Researcher: Our starting design is a 67-residue minibinder against an ArsR family transcriptional regulator from Desulfobotulus.

The target, possibly one domain of the protein: MEKLLAITKALSDANRLRVLMALTERPHLCACHLTEMLGVTGATVSRHMGLLRQAGLVDARKCGKWTHYTLCTGNLKTDTILSWMQVHMPENEVIRADREFIRNRVPEKMACEEGVCASF

The starting binder: DDEIIEVYPIFGNGEPEEFSLSSLKRFEVLAAFPDEDDSYLVFLEDKEGNLYVVVVNEEILERIKNR

Predicted complex (target, then binder):
């Protein structure tokens, strides 16, 4: 019950949902991509990512001076939920625009290397 | 039904909405994901296409599905 409630609350904010759907488009996003995509401050992105990490939906990794975010994998329950969302979540205009933004700004094979975020 | 259930709009602002069980019976259950304690995370769609997520136990889920 408690784990699912945390996931439910994490999913009930439009910006957090946008982040999760963007992470299905690219396996690694840095804070700068998310700040630009969402049009919010870095502090706001940090708060959202903290809630997603607490729900077990995303991981954070330092890559030089940048923080990179990925979807958590290896938990069957969250993997199944996220997979279902990737296929069945309706693609509204905002999600389409976010995905197009990410596709244009973030390489498909982004490695955890210094300076990766700065050129996008 | 007389039970009130908190349900979260997916494209919302983090605030739950309250629906009676009889109201939820009119929603479509799109998916239900179990946890170890017989609770379920359930995606619901109303007749207007609005999406919601809720955590309920097996009893409530079956009552929603059985109209």
């Amino acid at each position: 019950m408690e784990k699912l409630l945390a996931i439910t609350k994490a999913l009930s904010d439009a910006n957090r949902l946008r982040v999760l759907m963007a992470l299905t488009e690219r396996p690694h996003l840095c804070a700068c991509h998310l700040t630009e995509m969402l049009g919010v401050t870095g502090a706001t992105v940090s708060r959202h990512m903290g809630l997603l990490r607490q729900a077990g939906l995303v991981d954070a990794r330092k890559c030089g001076k940048w923080t990179h975010y990925t979807l958590c994998t290896g938990n069957l329950k969250t993997d199944t939920i996220l997979s279902w969302m990737q296929v069945h979540m309706p693609e509204n205009e905002v999600i389409r625009a976010d995905r197009e933004f990410i596709r244009n700004r973030v390489p498909e094979k982004m490695a955890c290397e210094e300076g990766v975020c700065a050129s996008f | 039904d007389d039970e009130i259930i908190e349900v979260y709009p997916i494209f919302g602002n983090g605030e739950p909405e309250e629906f009676s069980l009889s109201s939820l019976k009119r929603f479509e259950v799109l998916a239900a994901f179990p946890d170890e304690d017989d609770s379920y995370l359930v995606f619901l769609e109303d007749k207007e296409g609005n999406l919601y997520v809720v955590v309920v136990n097996e009893e409530i889920l079956e009552r929603i599905k059985n109209r």

How does it sit?

Modeller: It lays a sheet across the target's helices. Binder residues Leu41 and Val55 meet the first helix around Leu4, while Leu30, Ala31, Phe33 and Phe43 gather around the target's Trp84. A binder loop forms backbone hydrogen bonds to the target's Ser12 and Ala14, and the binder's Asp35 and Glu36 pair with its Lys77. All structures and outcomes here are computed, so real binding may differ.

Researcher: The first trial is Tyr40→Trp, on the binder's fourth strand, where the tyrosine only grazes the target's Leu4. Would this variant improve our hit?

Modeller: No, it's predicted to be a lateral change, so the starting design remains the current lead. Tryptophan also just brushes Leu4, so the larger ring seems to add little interface.

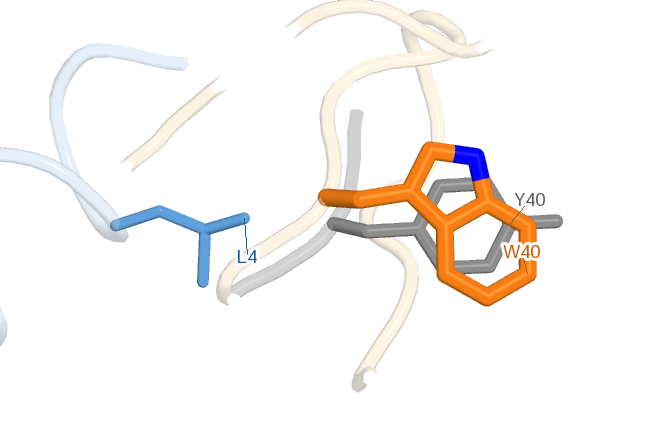
Tyr40→Trp beside target Leu4, with the old side chain gray, the new one orange and target residues blue. These views use one predicted model apiece and draw its polar contacts as dashes; the text goes by what most predictions agree on, which may be fewer bonds.

Researcher: The next trial combines Phe11→Gly, Ala31→Leu and Tyr40→Trp. Phe11, in a loop, rests on the target's Leu17 and Ile95, Ala31 on the third strand touches its Trp84, and Tyr40 skims its Leu4. A gain or a loss for binding?

Modeller: A large predicted gain, and all three carry forward into the current lead. Gly11 makes a backbone hydrogen bond with the target's Leu11, and Leu31 reaches both its Thr80 and Trp84. The binder's Ile10 and Leu51 also meet Trp84, while Phe33 leaves it. Glycine may let the loop settle closer, and leucine may fill space alanine left open, but their contributions can't be separated.

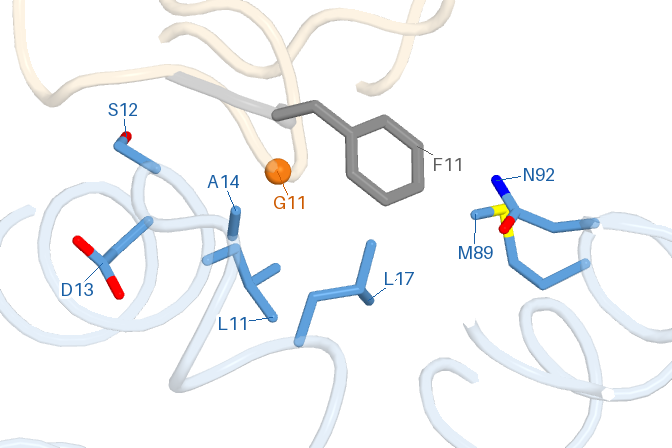
Phe11→Gly near target Leu11, Ser12, Ala14 and Leu17.

Researcher: Asp35, on the third strand, hydrogen-bonds to the backbone of the target's Met1 and touches its Leu4. Does Asp35→Phe strengthen the binder's hold?

Modeller: No, predicted binding gets much weaker, and no reliable pose emerges. Phenylalanine cannot make that side-chain hydrogen bond, and its bulk may crowd the start of the target chain.

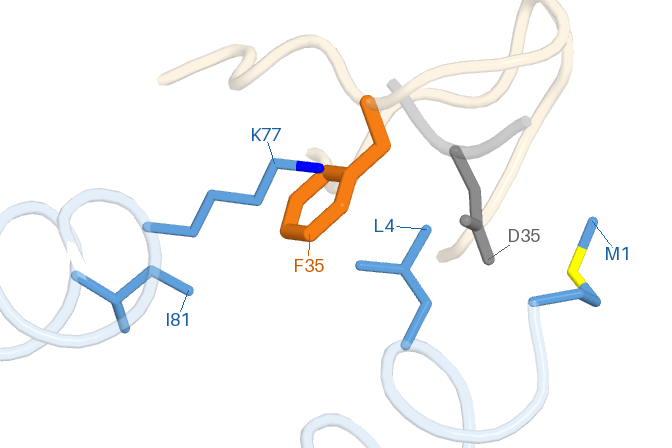
Asp35→Phe with target Met1, Leu4, Lys77 and Ile81.

Researcher: Take Leu31→Val, Asp35→Glu and Leu41→Lys together. On the target, Leu31 covers Thr80 and Trp84, Asp35 holds Met1, and Leu41, from the fourth strand, lies against Leu4 and Ile7. Would this improve on the current lead?

Modeller: No, it's a large predicted setback, with the binder's placement uncertain. Valine shortens one contact, glutamate lengthens another, and lysine brings charge to a hydrophobic patch. This trial alone can't apportion the blame.

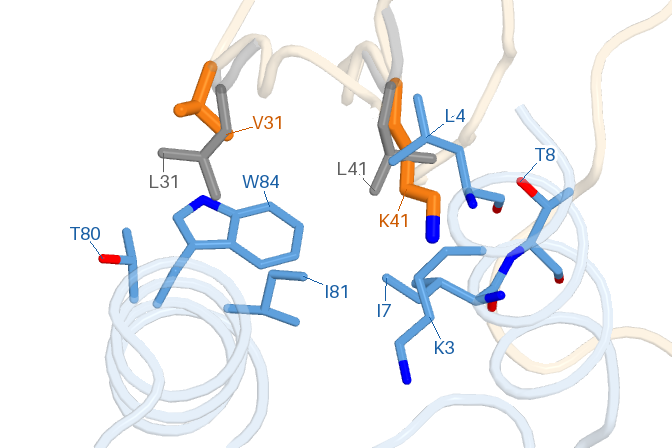
Leu41→Lys and Leu31→Val laid onto the earlier design's pose, near target Leu4, Ile7, Thr80 and Trp84.

Researcher: The binder's loop residue Ile10 touches the target's Leu17 and Trp84. Would Ile10→Met be a gain or a loss?

Modeller: Neither one, by the prediction, so isoleucine stays. Methionine keeps Trp84 and lets go of Leu17, while the binder's Asp37 picks up a hydrogen bond to the target's Met1. The position seems to tolerate another hydrophobic shape.

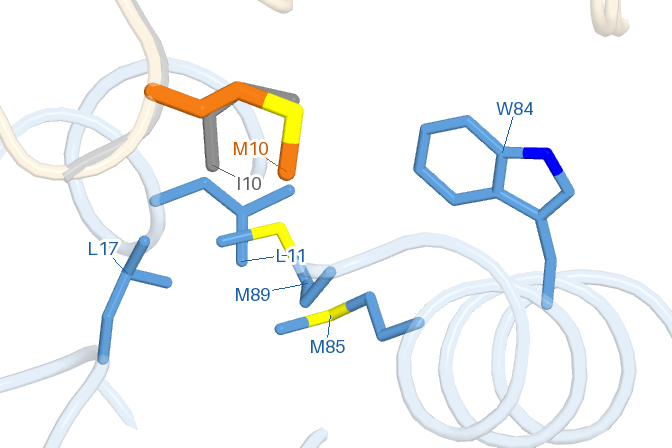
Ile10→Met with target Leu11, Leu17 and Trp84.

Researcher: Asn13, in the same binder loop, has only a glancing contact with the target's Ser12. Does Asn13→Leu tighten the hold?

Modeller: No, binding is expected to weaken. Leucine is just as peripheral, and the binder's Tyr8 loses the target's Thr8. The contacts don't explain much here, though asparagine may suit the loop's turn better.

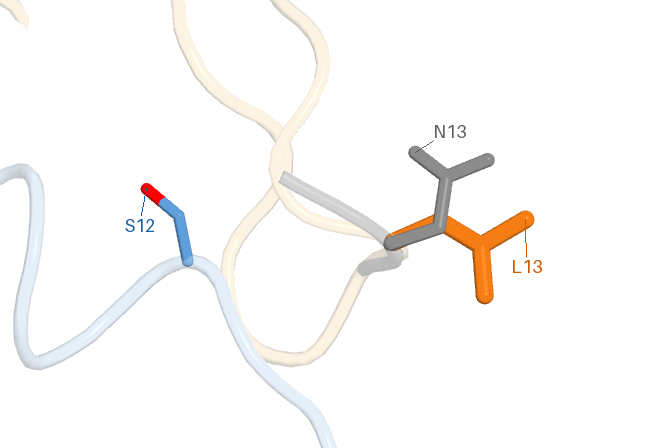
Asn13→Leu next to target Ser12.

Researcher: Leu30, on the third strand, leans on the target's Trp84. Would swapping in the Leu30→Gln variant improve our hit?

Modeller: Yes, a predicted improvement, and it becomes the current lead. Glutamine still lies against Trp84 and adds a hydrogen bond to it. The binder's Leu51 gains the target's His88, though Ile10 loses its Leu17. Tryptophan offers a polar NH as well as a flat surface, which may be why an amide suits this spot.

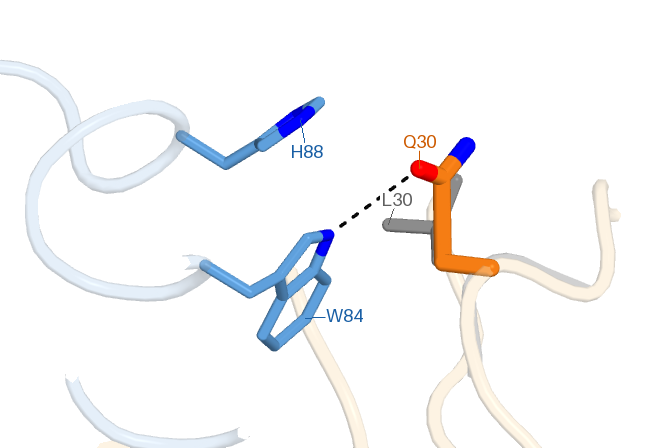
Leu30→Gln with target Trp84 and His88.

Researcher: Now Pro9→Tyr, Gly14→His and Phe33→Gln. Pro9, on the first strand, grazes the target's Leu11 and Ser12. Gly14, in the loop, bonds backbone to backbone with that serine, and Phe33, on the third strand, covers the target's Lys77, Thr80 and Ile81. Gain or loss?

Modeller: A large predicted loss, without a dependable pose. Replacing proline and glycine could reshape the loop, and glutamine gives up a broad nonpolar face. Any of them might be responsible.

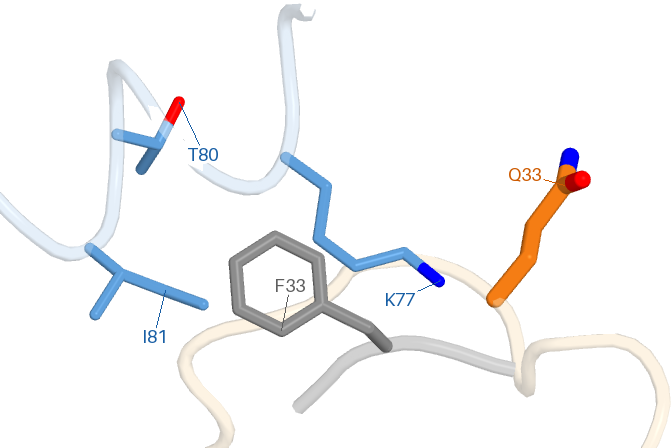
Phe33→Gln laid onto the earlier design's pose, with target Lys77, Thr80 and Ile81.

Researcher: Phe43, on the fourth strand, nestles among the target's Leu11, Ile81 and Trp84. Does Phe43→Trp strengthen binding?

Modeller: No, it's predicted to be far weaker, and the binder can't be placed with confidence. Phenylalanine already bridges two target helices, and there is probably no room for a double ring.

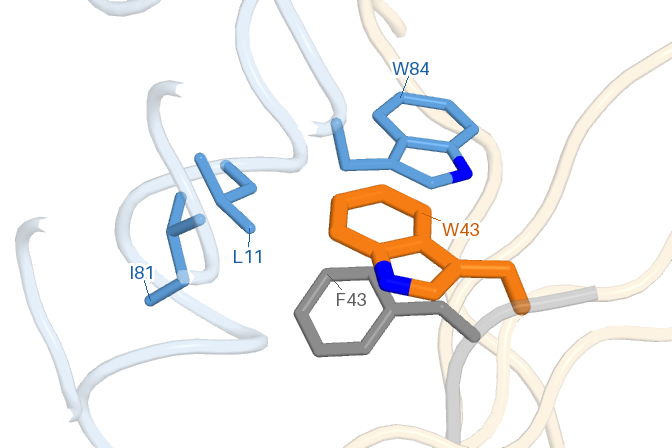
Phe43→Trp among target Leu11, Ile81 and Trp84.

Researcher: What about Leu41→Lys alone, where leucine meets the target's Leu4 and Ile7? Would that improve on the current lead?

Modeller: No, a large setback is predicted, again with no trustworthy pose. Burying a charge against those nonpolar side chains is likely costly. This mutation could be enough to account for the earlier triple that contained it, leaving the effects of Val31 and Glu35 unknown.

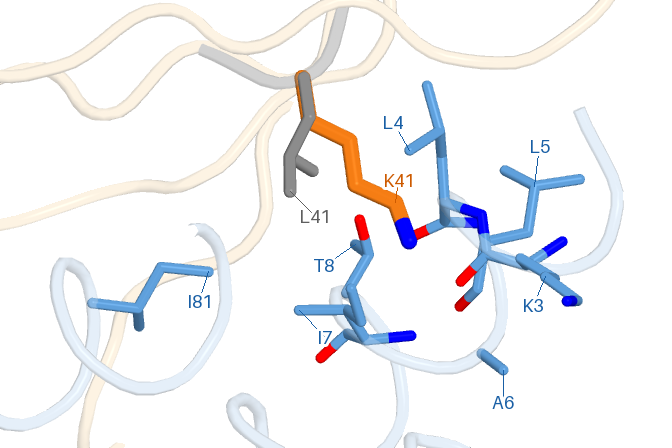
Leu41→Lys laid onto the earlier design's pose, near target Leu4, Ile7 and Thr8.

Researcher: At that same contact with the target's Leu4 and Ile7, would Leu41→Phe be a gain or a loss?

Modeller: A large loss in predicted binding. The ring keeps both contacts and adds the target's Ile81, and the binder's Asp35 forms a salt bridge with Lys77. But binder Ile10 leaves Trp84, Gln30 loses its hydrogen bond, and Leu51 leaves His88. The extra bulk may shift the sheet. Together with lysine, this suggests the site needs leucine's size as well as its nonpolar character.

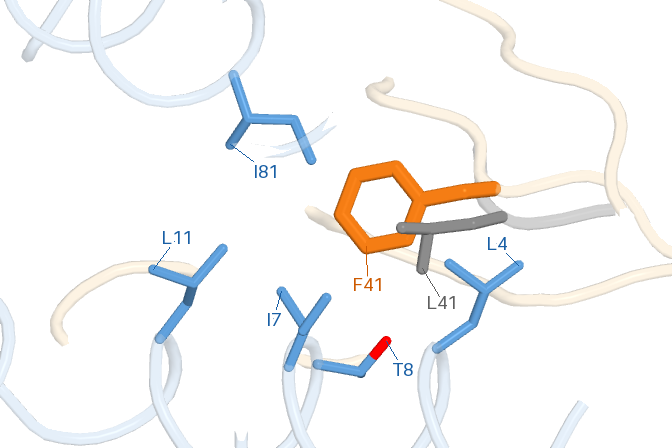
Leu41→Phe with target Leu4, Ile7 and Ile81.

Researcher: In the current lead, the binder's Ile10 touches the target's Leu11 and Trp84. Does Ile10→Val strengthen the hold?

Modeller: No, predicted binding stays roughly where it was, and isoleucine is kept. Valine rests on the target's Leu17 instead. As with methionine, the contacts change to little effect, perhaps because several hydrophobic neighbours are within reach.

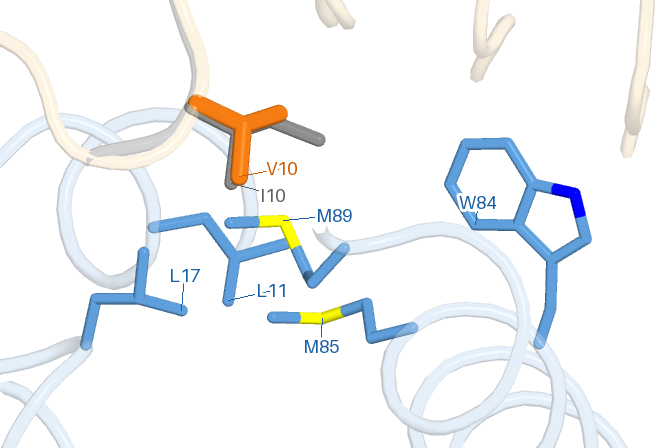
Ile10→Val with target Leu11, Leu17 and Trp84.

Researcher: Leu51, on the fifth strand, sits against the target's Trp84, His88 and Met89. Would the Leu51→Thr variant improve our hit?

Modeller: No, it's a major predicted setback, and the docking becomes uncertain. Threonine is shorter and more polar, so it probably can't cover those three large side chains.

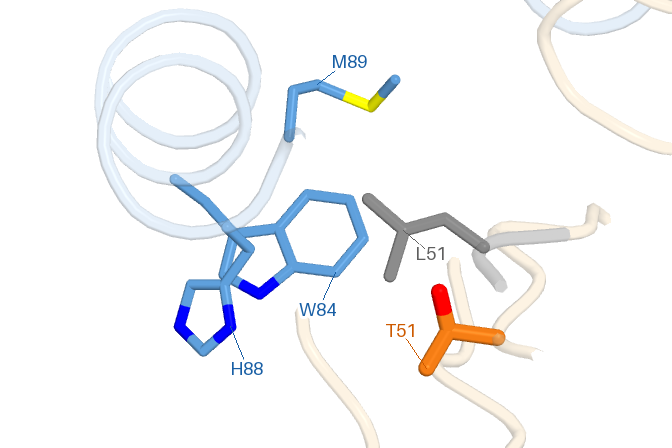
Leu51→Thr laid onto the earlier design's pose, with target Trp84, His88 and Met89.

Researcher: The binder's Phe33 lies across the target's Lys77, Thr80 and Ile81. Is Phe33→Lys a gain or a loss?

Modeller: A large loss, as modelled. Lysine finds no consistent partner and the interface rearranges: binder Gln30 loses its hydrogen bond to Trp84 and meets Ile81, while Tyr8 leaves the target's Ser12. Losing the ring's packing is a likely cause, which would fit the glutamine variant too. Repulsion from Lys77 may add to it.

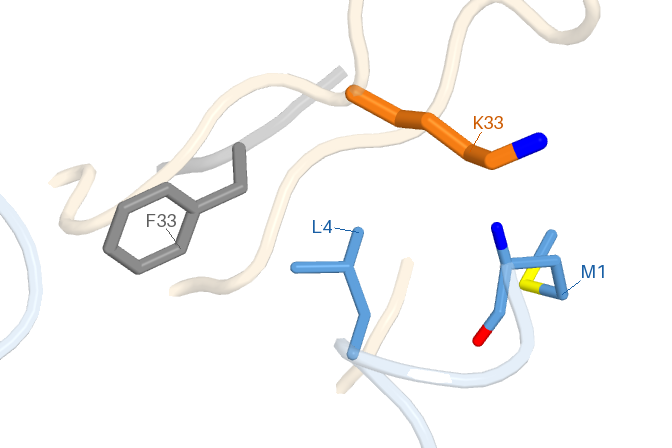
Phe33→Lys with the old binder laid onto the new pose, showing target Met1 and Leu4.

Researcher: Back to the binder's Leu51 and its contacts with the target's Trp84, His88 and Met89. Does Leu51→Phe strengthen the hold?

Modeller: Yes, it strengthens predicted binding, and this becomes the current lead. Phenylalanine keeps all three partners. Elsewhere, binder Asp37 gains a hydrogen bond to the backbone of the target's Met1, and Leu31 loses Thr80. A broad ring probably covers this aromatic and sulfur-containing patch more fully, consistent with the loss for small threonine.

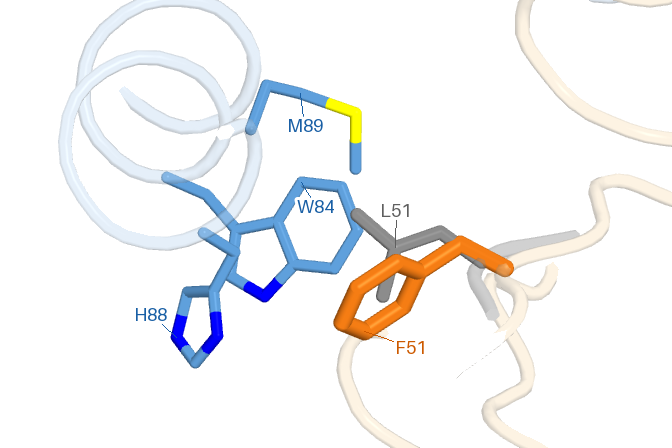
Leu51→Phe against target Trp84, His88 and Met89.

Researcher: Consider Ile10→Met, Asp35→Met and Val53→Leu. On the target, Ile10 now touches Trp84, Asp35 bonds to Met1 and touches Leu4, and Val53, on the fifth strand, meets Thr8. Would this improve on the current lead?

Modeller: No, it's a large predicted setback. Met10 adds the target's Leu11 and Leu17, and Leu53 also reaches Leu11. Met35 keeps Leu4, but the hydrogen bonds to the target's Met1 from positions 35 and 37 both disappear. Ile10→Met was neutral in an earlier design, so suspicion falls on that lost anchor or crowding by Leu53, though neither is isolated.

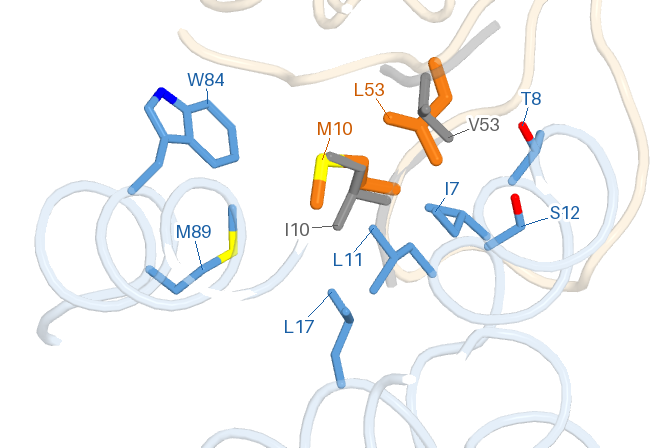
Ile10→Met and Val53→Leu near target Thr8, Leu11, Leu17 and Trp84.

Researcher: Which design is best overall?

Modeller: The one carrying Phe11→Gly, Leu30→Gln, Ala31→Leu, Tyr40→Trp and Leu51→Phe. It is predicted to bind far better than the start, with a confidently modelled interface.

Its sequence: DDEIIEVYPIGGNGEPEEFSLSSLKRFEVQLAFPDEDDSWLVFLEDKEGNFYVVVVNEEILERIKNR

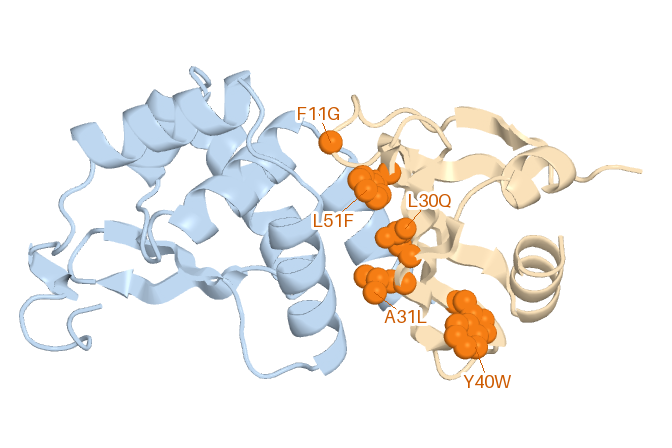
The whole final complex, target pale blue and binder pale orange, with side chains that differ from the start as orange spheres.

Researcher: So what does this target want from a binder?

Modeller: The predictions favor a closely fitted hydrophobic face with polar anchors at its edges. Around the target's Trp84, that means binder Phe43 in the core, Phe51 reaching His88 and Met89, and Gln30 supplying a hydrogen bond. Binder Phe33 covers the target's Thr80 and Ile81, and Leu41 fits its Leu4 and Ile7. Gly11 and Leu31 are favored as part of a combination.

At the edges, the predictions favor keeping binder Asp35 bonded to the target's Met1, and preserving the glycine-rich loop, Asn13 included, whose backbone pairs with the target's Leu11, Ser12 and Ala14. Binder position 10 accepts isoleucine, valine or methionine, and position 40 either tyrosine or tryptophan. They disfavor lysine at 33 or 41, a small polar residue at 51, and extra bulk at 35, 41 or 43, even where it adds contacts.